# Editing a nanobody against Buchnera MtnN

The target was 5'-methylthioadenosine/S-adenosylhomocysteine nucleosidase (MtnN) from Buchnera aphidicola subsp. Baizongia pistaciae.

Target sequence: MKKEIKKNYRIGIIAALQQEVQILFNKLKNYKINKISNITFYIGNIHNIHVVLAKSGVGKVFSGITCALLLQKYKVKFIINIGSAGSLNKNLKPGSIIIPTNVCYHDVNLTAFGYSIGQIKNCPKTFLSNTLMLKLTEKYLFENKIKYQKKLMISGDIFIDTCEKKSLLKKRFPKAIAVDMEAAAIAHVCYQFNIPILIIKSISDSSDINAADNFKYFINLASKNSSLVTINVLQTLFKNTKNILFDNNNRC

Starting nanobody, numbered sequentially along the chain: EVQLLESGGGEVQPGGSLRLSCAASGFTFSSYYMSWYRQAPGKQREWVSTITSGGSTNYAESVKGRFTISRDNAKNTLYLQMSSLRAEDTAVYYCATHYDLSSGEYYLFDYWGQGTLVTVKP

The predicted pose of the binder on its target:
Amino acid sequence: MKKEIKKNYRIGIIAALQQEVQILFNKLKNYKINKISNITFYIGNIHNIHVVLAKSGVGKVFSGITCALLLQKYKVKFIINIGSAGSLNKNLKPGSIIIPTNVCYHDVNLTAFGYSIGQIKNCPKTFLSNTLMLKLTEKYLFENKIKYQKKLMISGDIFIDTCEKKSLLKKRFPKAIAVDMEAAAIAHVCYQFNIPILIIKSISDSSDINAADNFKYFINLASKNSSLVTINVLQTLFKNTKNILFDNNNRC
Amino acid sequence: EVQLLESGGGEVQPGGSLRLSCAASGFTFSSYYMSWYRQAPGKQREWVSTITSGGSTNYAESVKGRFTISRDNAKNTLYLQMSSLRAEDTAVYYCATHYDLSSGEYYLFDYWGQGTLVTVKP
């Protein structure tokens, strides 16, 4: 039982773009490639952990479908969403590390029916990142003197590239420090299936008139930073698998 | 200790030129993306230009074609050549670093210089 949990412990890693998955793909050992529709899955090992790496495509629908396939077809036990994000906080430069405590949609408005802005019917106001995975990530970051931010991140099917759009989001979501197009959808799927999620992002732009150009130039830096944090979290998780096996069958 | 020291600011007439320098020390300069930012009186700090560790450059639309960013890795110095200056370019200019976890240096380079004032006379 305990050894089987260790052998069957699969982690799903999702990013939208090739640049965001490439470094992790280069680290995969003994991998297989499987395509379902336009979604590519790379099944292999990083640091002796079974990993299914997926390039989902951009936006809520692509990332939601990809996450559901990871959970149901590949039976992953944890989801890590990685990649880039736009900053909503003037203190976050490109390359900065974000590990959101919670996420919600910014393009959902059911307030006419008594829900909070960004809240889907029959869902919590925000979707939470897993507390144990956050603690493991924070330990790694602290021990390596890596600064990071934890707060709300928001997601929607809009690339934020004007002062007007950015100001509206900051007004509606004053606690949000970053914005992307995938994380809330992935977290929403994880919520429905009771699967823990960790979100690791790095800033690629400031969600302003220069956002598209900054994205082009910083996507490789942001992808590198989010991937390197992820690789080291996987190594930390591998070390802590011994403790999990002693304490409990399949809990994080 | 990490230091970023800007110099080269001053007063200039519209259409004039200035060259800003940023002397860097306390880290492996050649391994990092470097940027210029500016802050006009009463306004938020805004991005001006970036040069990657590999030398690729990018510019804000407001300065494209007029400003040139460069670096001299042997001298640990970042430069901004400003030409065709306009009144709206009046600001304090800041040199800044960006995090890069692959550099082998794990402490945060969330540093700004003290800034150098550029005044374009009306």
């Amino acid at each position: 039982m305990k050894k089987e949990i260790k052998k069957n412990y699969r982690i799903g890693i999702i990013a939208a773009l090739q640049q965001e998955v490439q470094i992790l793909f280069n680290k995969l050992k003994n991998y297989k490639i499987n395509k379902i529709s336009n979604i590519t899955f790379y099944i292999g090992n990083i640091h002796n952990i079974h990993v299914v790496l997926a390039k989902s495509g951009v936006g809520k629908v692509f990332s939601g479908i990809t996450c559901a396939l990871l959970l149901q077809k590949y039976k992953v036990k944890f989801i890590i969403n990685i990649g880039s994000a736009g900053s909503l906080n003037k203190n976050l430069k490109p390359g900065s590390i974000i590990i959101p405590t919670n996420v919600c949609y910014h393009d959902v408005n059911l307030t006419a029916f008594g829900y909070s802005i960004g809240q889907i019917k029959n869902c919590p106001k925000t979707f939470l990142s897993n507390t144990l995975m956050l603690k493991l990530t924070e330990k790694y970051l602290f021990e390596n003197k890596i600064k990071y931010q934890k707060k709300l991140m928001i997601s929607g099917d809009i690339f934020i590239d004007t002062c007007e759009k950015k100001s509206l989001l900051k007004k509606r979501f004053p606690k949000a420090i970053a914005v992307d197009m995938e994380a809330a959808a992935i977290a929403h799927v994880c919520y429905q299936f009771n699967i823990p999620i960790l979100i690791i992002k790095s800033i690629s732009d400031s969600s302003d008139i220069n956002a598209a150009d900054n994205f082009k130039y910083f996507i490789n830096l942001a992808s590198k930073n989010s991937s390197l944090v992820t690789i080291n979290v996987l190594q930390t998780l591998f070390k802590n698998t011994k403790n999990i096996l002693f304490d409990n069958n399949n809990r994080c | 200790e990490v230091q970023l020291l800007e110099s080269g600011g001053g007063e200039v007439q519209p259409g004039g030129s200035l060259r800003l320098s940023c002397a860097a020390s306390g880290f492996t300069f050649s391994s990092y993306y470097m940027s210029w930012y500016r802050q006009a009186p009463g306004k938020q700090r805004e991005w001006v230009s970036t040069i990657t560790s590999g030398g690729s450059t990018n510019y804000a639309e407001s300065v494209k074609g007029r400003f040139t960013i460069s670096r001299d890795n042997a001298k640990n110095t970042l430069y901004l050549q400003m030409s065709s200056l306009r009144a709206e370019d009046t600001a304090v200019y800041y040199c800044a670093t960006h995090y890069d976890l692959s550099s082998g240096e794990y402490y945060l380079f969330d540093y700004w210089g003290q800034g150098t004032l550029v005044t374009v006379k009306p």

All structures were computer models, and all effects on binding were predicted from them rather than measured.

## Step 1: Leu108 to Glu

With Leu108 changed to Glu in CDR3, predicted binding improved. The leucine had made no consistent contact, whereas the glutamate lay against target Lys147, where a negative charge was probably welcome. Nearby, the backbone of binder Phe109 gained a hydrogen bond to target Lys93, while binder Asp110 lost its salt bridge to that lysine. This variant became the current lead.

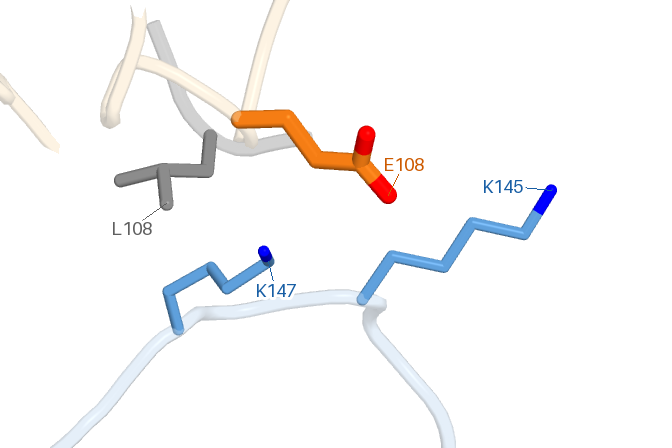
Leu108 to Glu beside target Lys145 and Lys147, with the old side chain gray, the new one orange and target residues blue. Only one of the repeated predictions is pictured each time, with dashes for its possible hydrogen bonds; some don't hold up in repeat predictions, and the text doesn't count them.

## Step 2: Thr50 to Val and Tyr106 to Val

The variant carrying Thr50 to Val and Tyr106 to Val was predicted to bind about as strongly as the current lead. In CDR2, Val50 rested on target Phe218 just as the similarly shaped threonine had. In CDR3, Val106 reached target Lys145, where the tyrosine had lacked a stable partner. However, CDR2 lost hydrogen bonds to target Tyr217 and Asp213, which may have offset any gain. The pair was set aside.

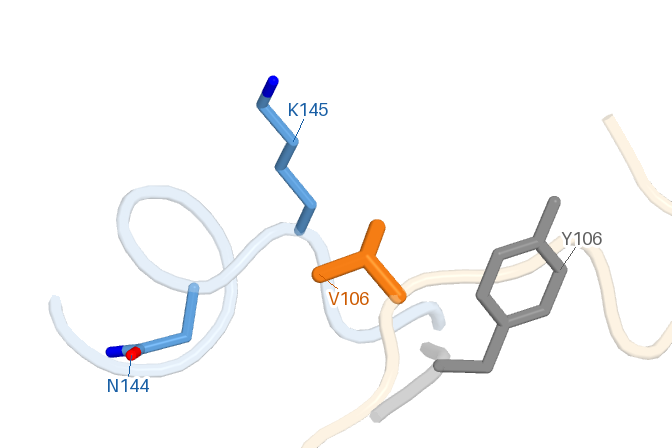
Tyr106 to Val, with target Asn144 and Lys145.

## Step 3: Asn58 to Arg and Tyr99 to Lys

The thing to know about Asn58 to Arg with Tyr99 to Lys is that it left the modelled binding essentially alone. Arg58 in CDR2 stayed against target Tyr217 but lacked the asparagine's hydrogen bond to the target Asp213 backbone. Lys99 in CDR3 traded target Gly95 and Ile146 for Ile97. Its hydrogen bond to target Asn225 came from the backbone and survived, perhaps explaining why so different a side chain was tolerated. Neither edit was kept.

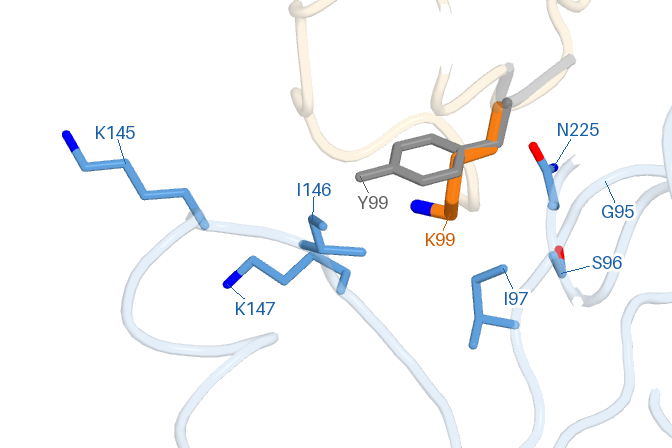
Tyr99 to Lys, with target residues including Gly95, Ile97, Ile146 and Asn225.

## Step 4: Thr52 to Ser and Phe109 to Tyr

When the binder took on Thr52 to Ser and Phe109 to Tyr, the computed result was no real change in binding. Ser52 gained a backbone hydrogen bond to target Tyr217, but binder Thr57, also in CDR2, lost its own. Tyr109 only grazed target Lys93, without the phenylalanine's backbone hydrogen bond. Gains and losses seemed to balance, and the current lead stood.

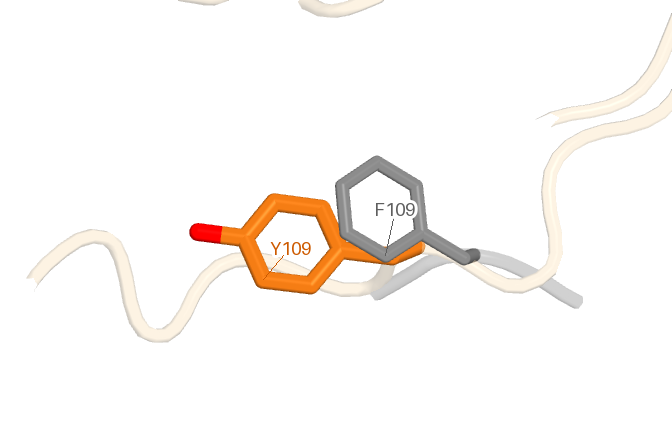
Phe109 to Tyr, with no target residue near enough to draw.

## Step 5: Tyr106 to Val and Glu108 to Asp

With Tyr106 to Val and Glu108 to Asp, modelled binding improved. Val106 settled against target Asn144 and Lys145, and Asp108 added a salt bridge to its contact with target Lys147. The shorter acid plausibly held its carboxylate in a better place, although neither edit was tested alone. Both were carried forward.

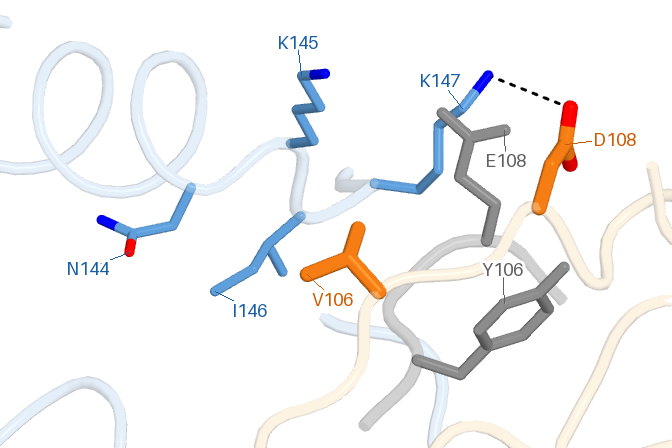
Tyr106 to Val and Glu108 to Asp, along target Asn144 through Lys147.

## Step 6: Tyr33 to Trp, Asp100 to Phe and Leu101 to Tyr

The variant combining Tyr33 to Trp, Asp100 to Phe and Leu101 to Tyr was predicted to bind far less strongly than the current lead. It could not be placed reliably on the target, so only the old contacts were informative. Tyr33 in CDR1 had covered target Phe218 and Leu221. In CDR3, Asp100 had formed a salt bridge with target Lys224, and Leu101 had nestled among target Ile146, Asn225 and Leu228. Extra aromatic bulk and the lost charge probably disrupted this patch, but no single edit could be blamed. All were dropped.

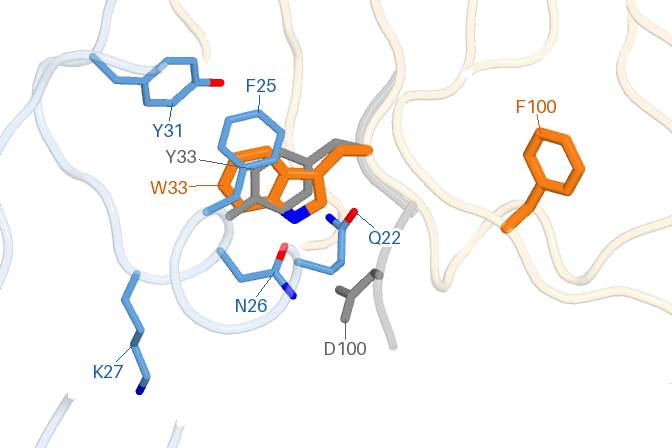
Tyr33 to Trp and Asp100 to Phe, with the old binder overlaid on the new pose and target Gln22, Phe25, Asn26, Lys27 and Tyr31 drawn.

## Step 7: Thr50 to Leu, Ser102 to Glu and Phe109 to Trp

Together, Thr50 to Leu, Ser102 to Glu and Phe109 to Trp left the predicted strength of the interaction about where it was. Leu50 stayed on target Tyr217 and Phe218, and Glu102 in CDR3 exchanged a hydrogen bond to target Lys224 for a salt bridge. Trp109 spread across target Ser96, Ile97 and Ile146 through Tyr148. The contacts did not explain why this broader footprint brought no benefit, and the edits were not kept.

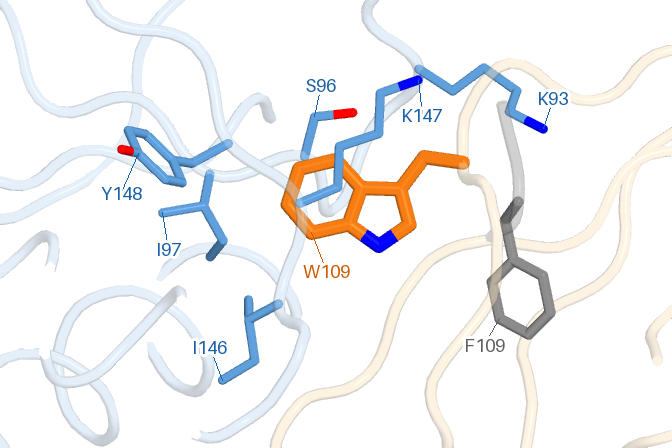
Phe109 to Trp, with target Lys93, Ser96, Ile97 and Ile146 through Tyr148.

## Step 8: Thr50 to Val, Thr52 to Tyr and Val106 to Tyr

Giving the binder Thr50 to Val, Thr52 to Tyr and Val106 to Tyr resulted in a large predicted loss of binding. No trustworthy binding geometry emerged. Both threonines had lain against target Tyr217, and Val106 against target Asn144 and Lys145. Since Val50 and Tyr106 had each been accommodated in earlier designs, crowding by the large ring at position 52 was the likeliest inference, though it was not isolated. The current lead was retained.

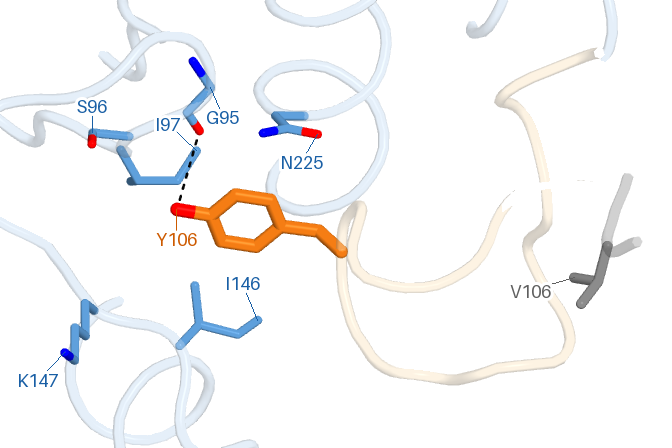
Val106 to Tyr, with the old binder overlaid on the new pose and target Gly95 through Ile97, Ile146, Lys147 and Asn225 drawn.

## Step 9: Thr50 to Val, Thr52 to Ser, Thr97 to Ser and Phe109 to Met

With Thr50 to Val, Thr52 to Ser, Thr97 to Ser and Phe109 to Met, computed binding improved. Val50 remained against target Tyr217 and Phe218, while Ser52 replaced the threonine's packing against Tyr217 with a backbone hydrogen bond. In CDR3, Ser97 and Met109 preserved the backbone hydrogen bonds to target Lys93.

Binder Tyr33 now also reached target Tyr217, and binder Tyr99 reached target Gly95. Smaller or more flexible side chains may have let these neighbours settle closer, but the credit belonged to the combination, which became the current lead.

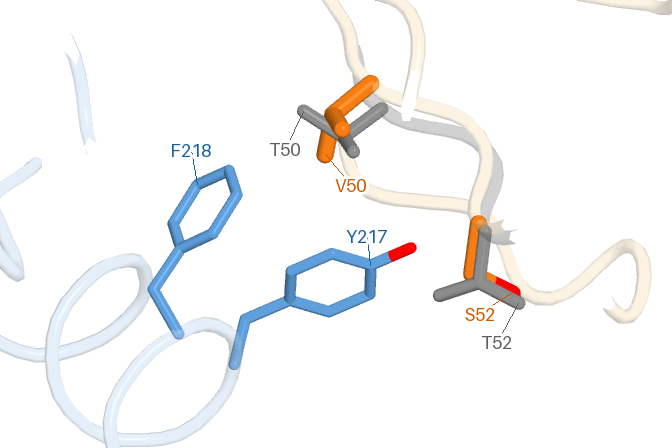
Thr50 to Val and Thr52 to Ser, with target Tyr217 and Phe218.

## Step 10: Glu105 to Asp and Met109 to Tyr

The variant with Glu105 to Asp and Met109 to Tyr was expected to bind about as well as the current lead. Neither acid at CDR3 position 105 engaged the target consistently. Tyr109 kept the backbone bond to target Lys93, leaned on target Lys147 and hydrogen-bonded to that residue's backbone. These additions brought no evident advantage, and the edits were left behind.

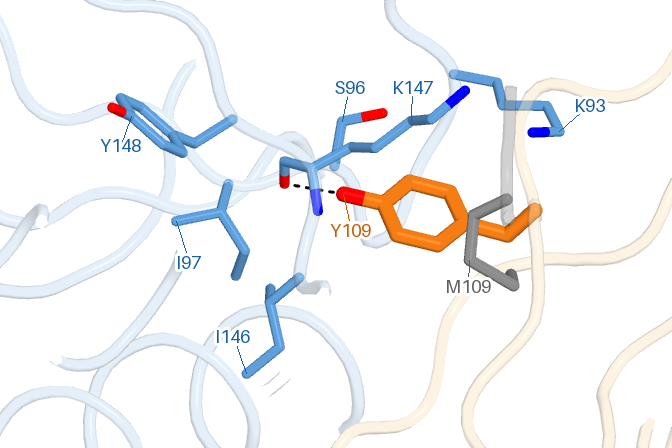
Met109 to Tyr, with target Lys93, Ser96, Ile97 and Ile146 through Tyr148.

## Step 11: Ser56 to Thr

The point about Ser56 to Thr is that it made little difference to predicted binding. Either residue at this CDR2 position bonded to target Tyr217 through its backbone, so the extra methyl group presumably had little to do. Ser56 stayed.

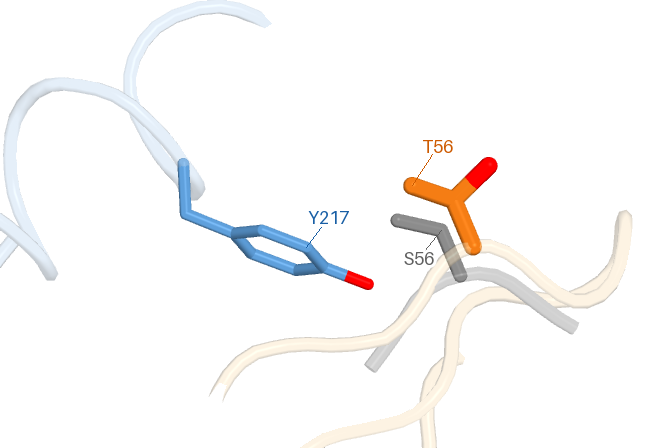
Ser56 to Thr, beside target Tyr217.

## Step 12: Ala96 to Thr

When the binder took on Ala96 to Thr, modelled binding was essentially unchanged. At the base of CDR3, the alanine had only brushed target Lys93, whereas the threonine hydrogen-bonded to it. Such a bond may have done little more than replace one to water. The edit was not adopted.

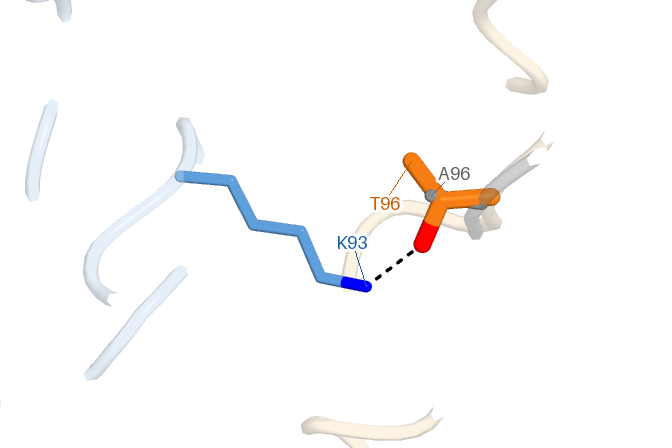
Ala96 to Thr, beside target Lys93.

## Step 13: Ser53 to Thr and Ala96 to Thr

With Ser53 to Thr and Ala96 to Thr, predicted binding held steady. Thr96 again bonded to target Lys93, while CDR2 position 53 had no lasting contact before or after, so it apparently added nothing. The current lead stood.

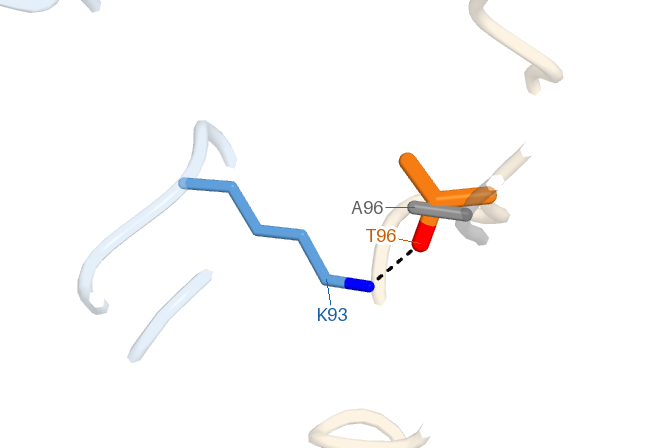
Ala96 to Thr in this variant, with target Lys93.

## Step 14: Ser97 to Ala and Met109 to Tyr

The variant bearing Ser97 to Ala and Met109 to Tyr was computed to bind about as strongly as the current lead. Ala97 kept the backbone hydrogen bond to target Lys93, suggesting that the serine hydroxyl was dispensable. Tyr109 added contacts with target Ser96 and Lys147, again without apparent benefit. Neither edit was kept.

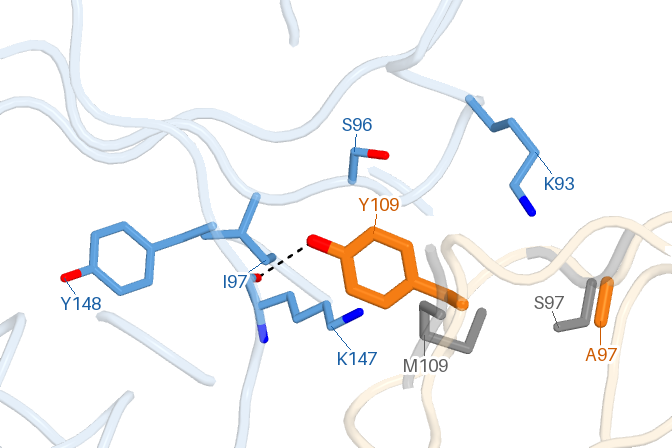
Met109 to Tyr and Ser97 to Ala, with target Lys93, Ser96, Ile97, Lys147 and Tyr148.

## The final design and what the target wants

The best design came from step 9 and was predicted, with a confidently modelled interface, to bind far better than the start. It carried Thr50 to Val, Thr52 to Ser, Thr97 to Ser, Tyr106 to Val, Leu108 to Asp and Phe109 to Met.

Final sequence: EVQLLESGGGEVQPGGSLRLSCAASGFTFSSYYMSWYRQAPGKQREWVSVISSGGSTNYAESVKGRFTISRDNAKNTLYLQMSSLRAEDTAVYYCASHYDLSSGEVYDMDYWGQGTLVTVKP

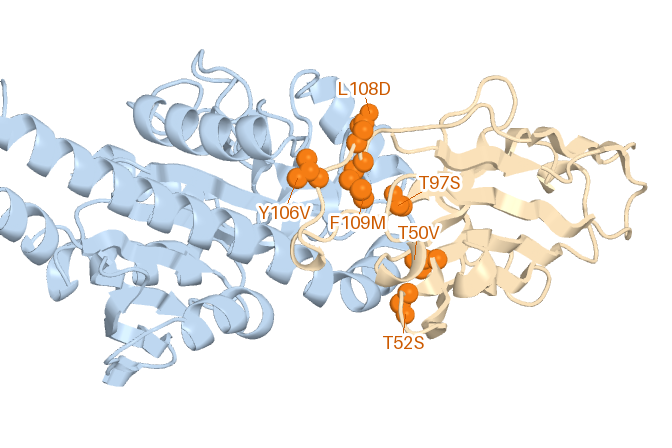
The final complex, with the target pale blue, the binder pale orange and side chains that differ from the start as orange spheres.

The predictions favored a binder that covered the target's helical Tyr217, Phe218 and Leu221 with Tyr33 and a modest aliphatic residue at 50, while keeping position 52 small. In CDR3, they favored retaining Asp100 opposite target Lys224, Leu101 against target Ile146 and Leu228, and the backbone hydrogen bonds to target Asn225 and Lys93. An acid at 108, facing target Lys147, was the only gain traced to a single edit, and it did better still as Asp alongside a compact Val106. Its salt bridge was not among the final model's contacts, however, so nearby negative charge may have mattered more than a fixed pairing.

Binder positions 56, 97, 99 and 109, which hydrogen-bonded through their backbones, tolerated other side chains, and extra contacts from 96 or 109 brought no predicted gain. What the predictions argued against was added aromatic bulk around 33, 52, 100 and 101, bearing in mind that those edits were only tried in combinations.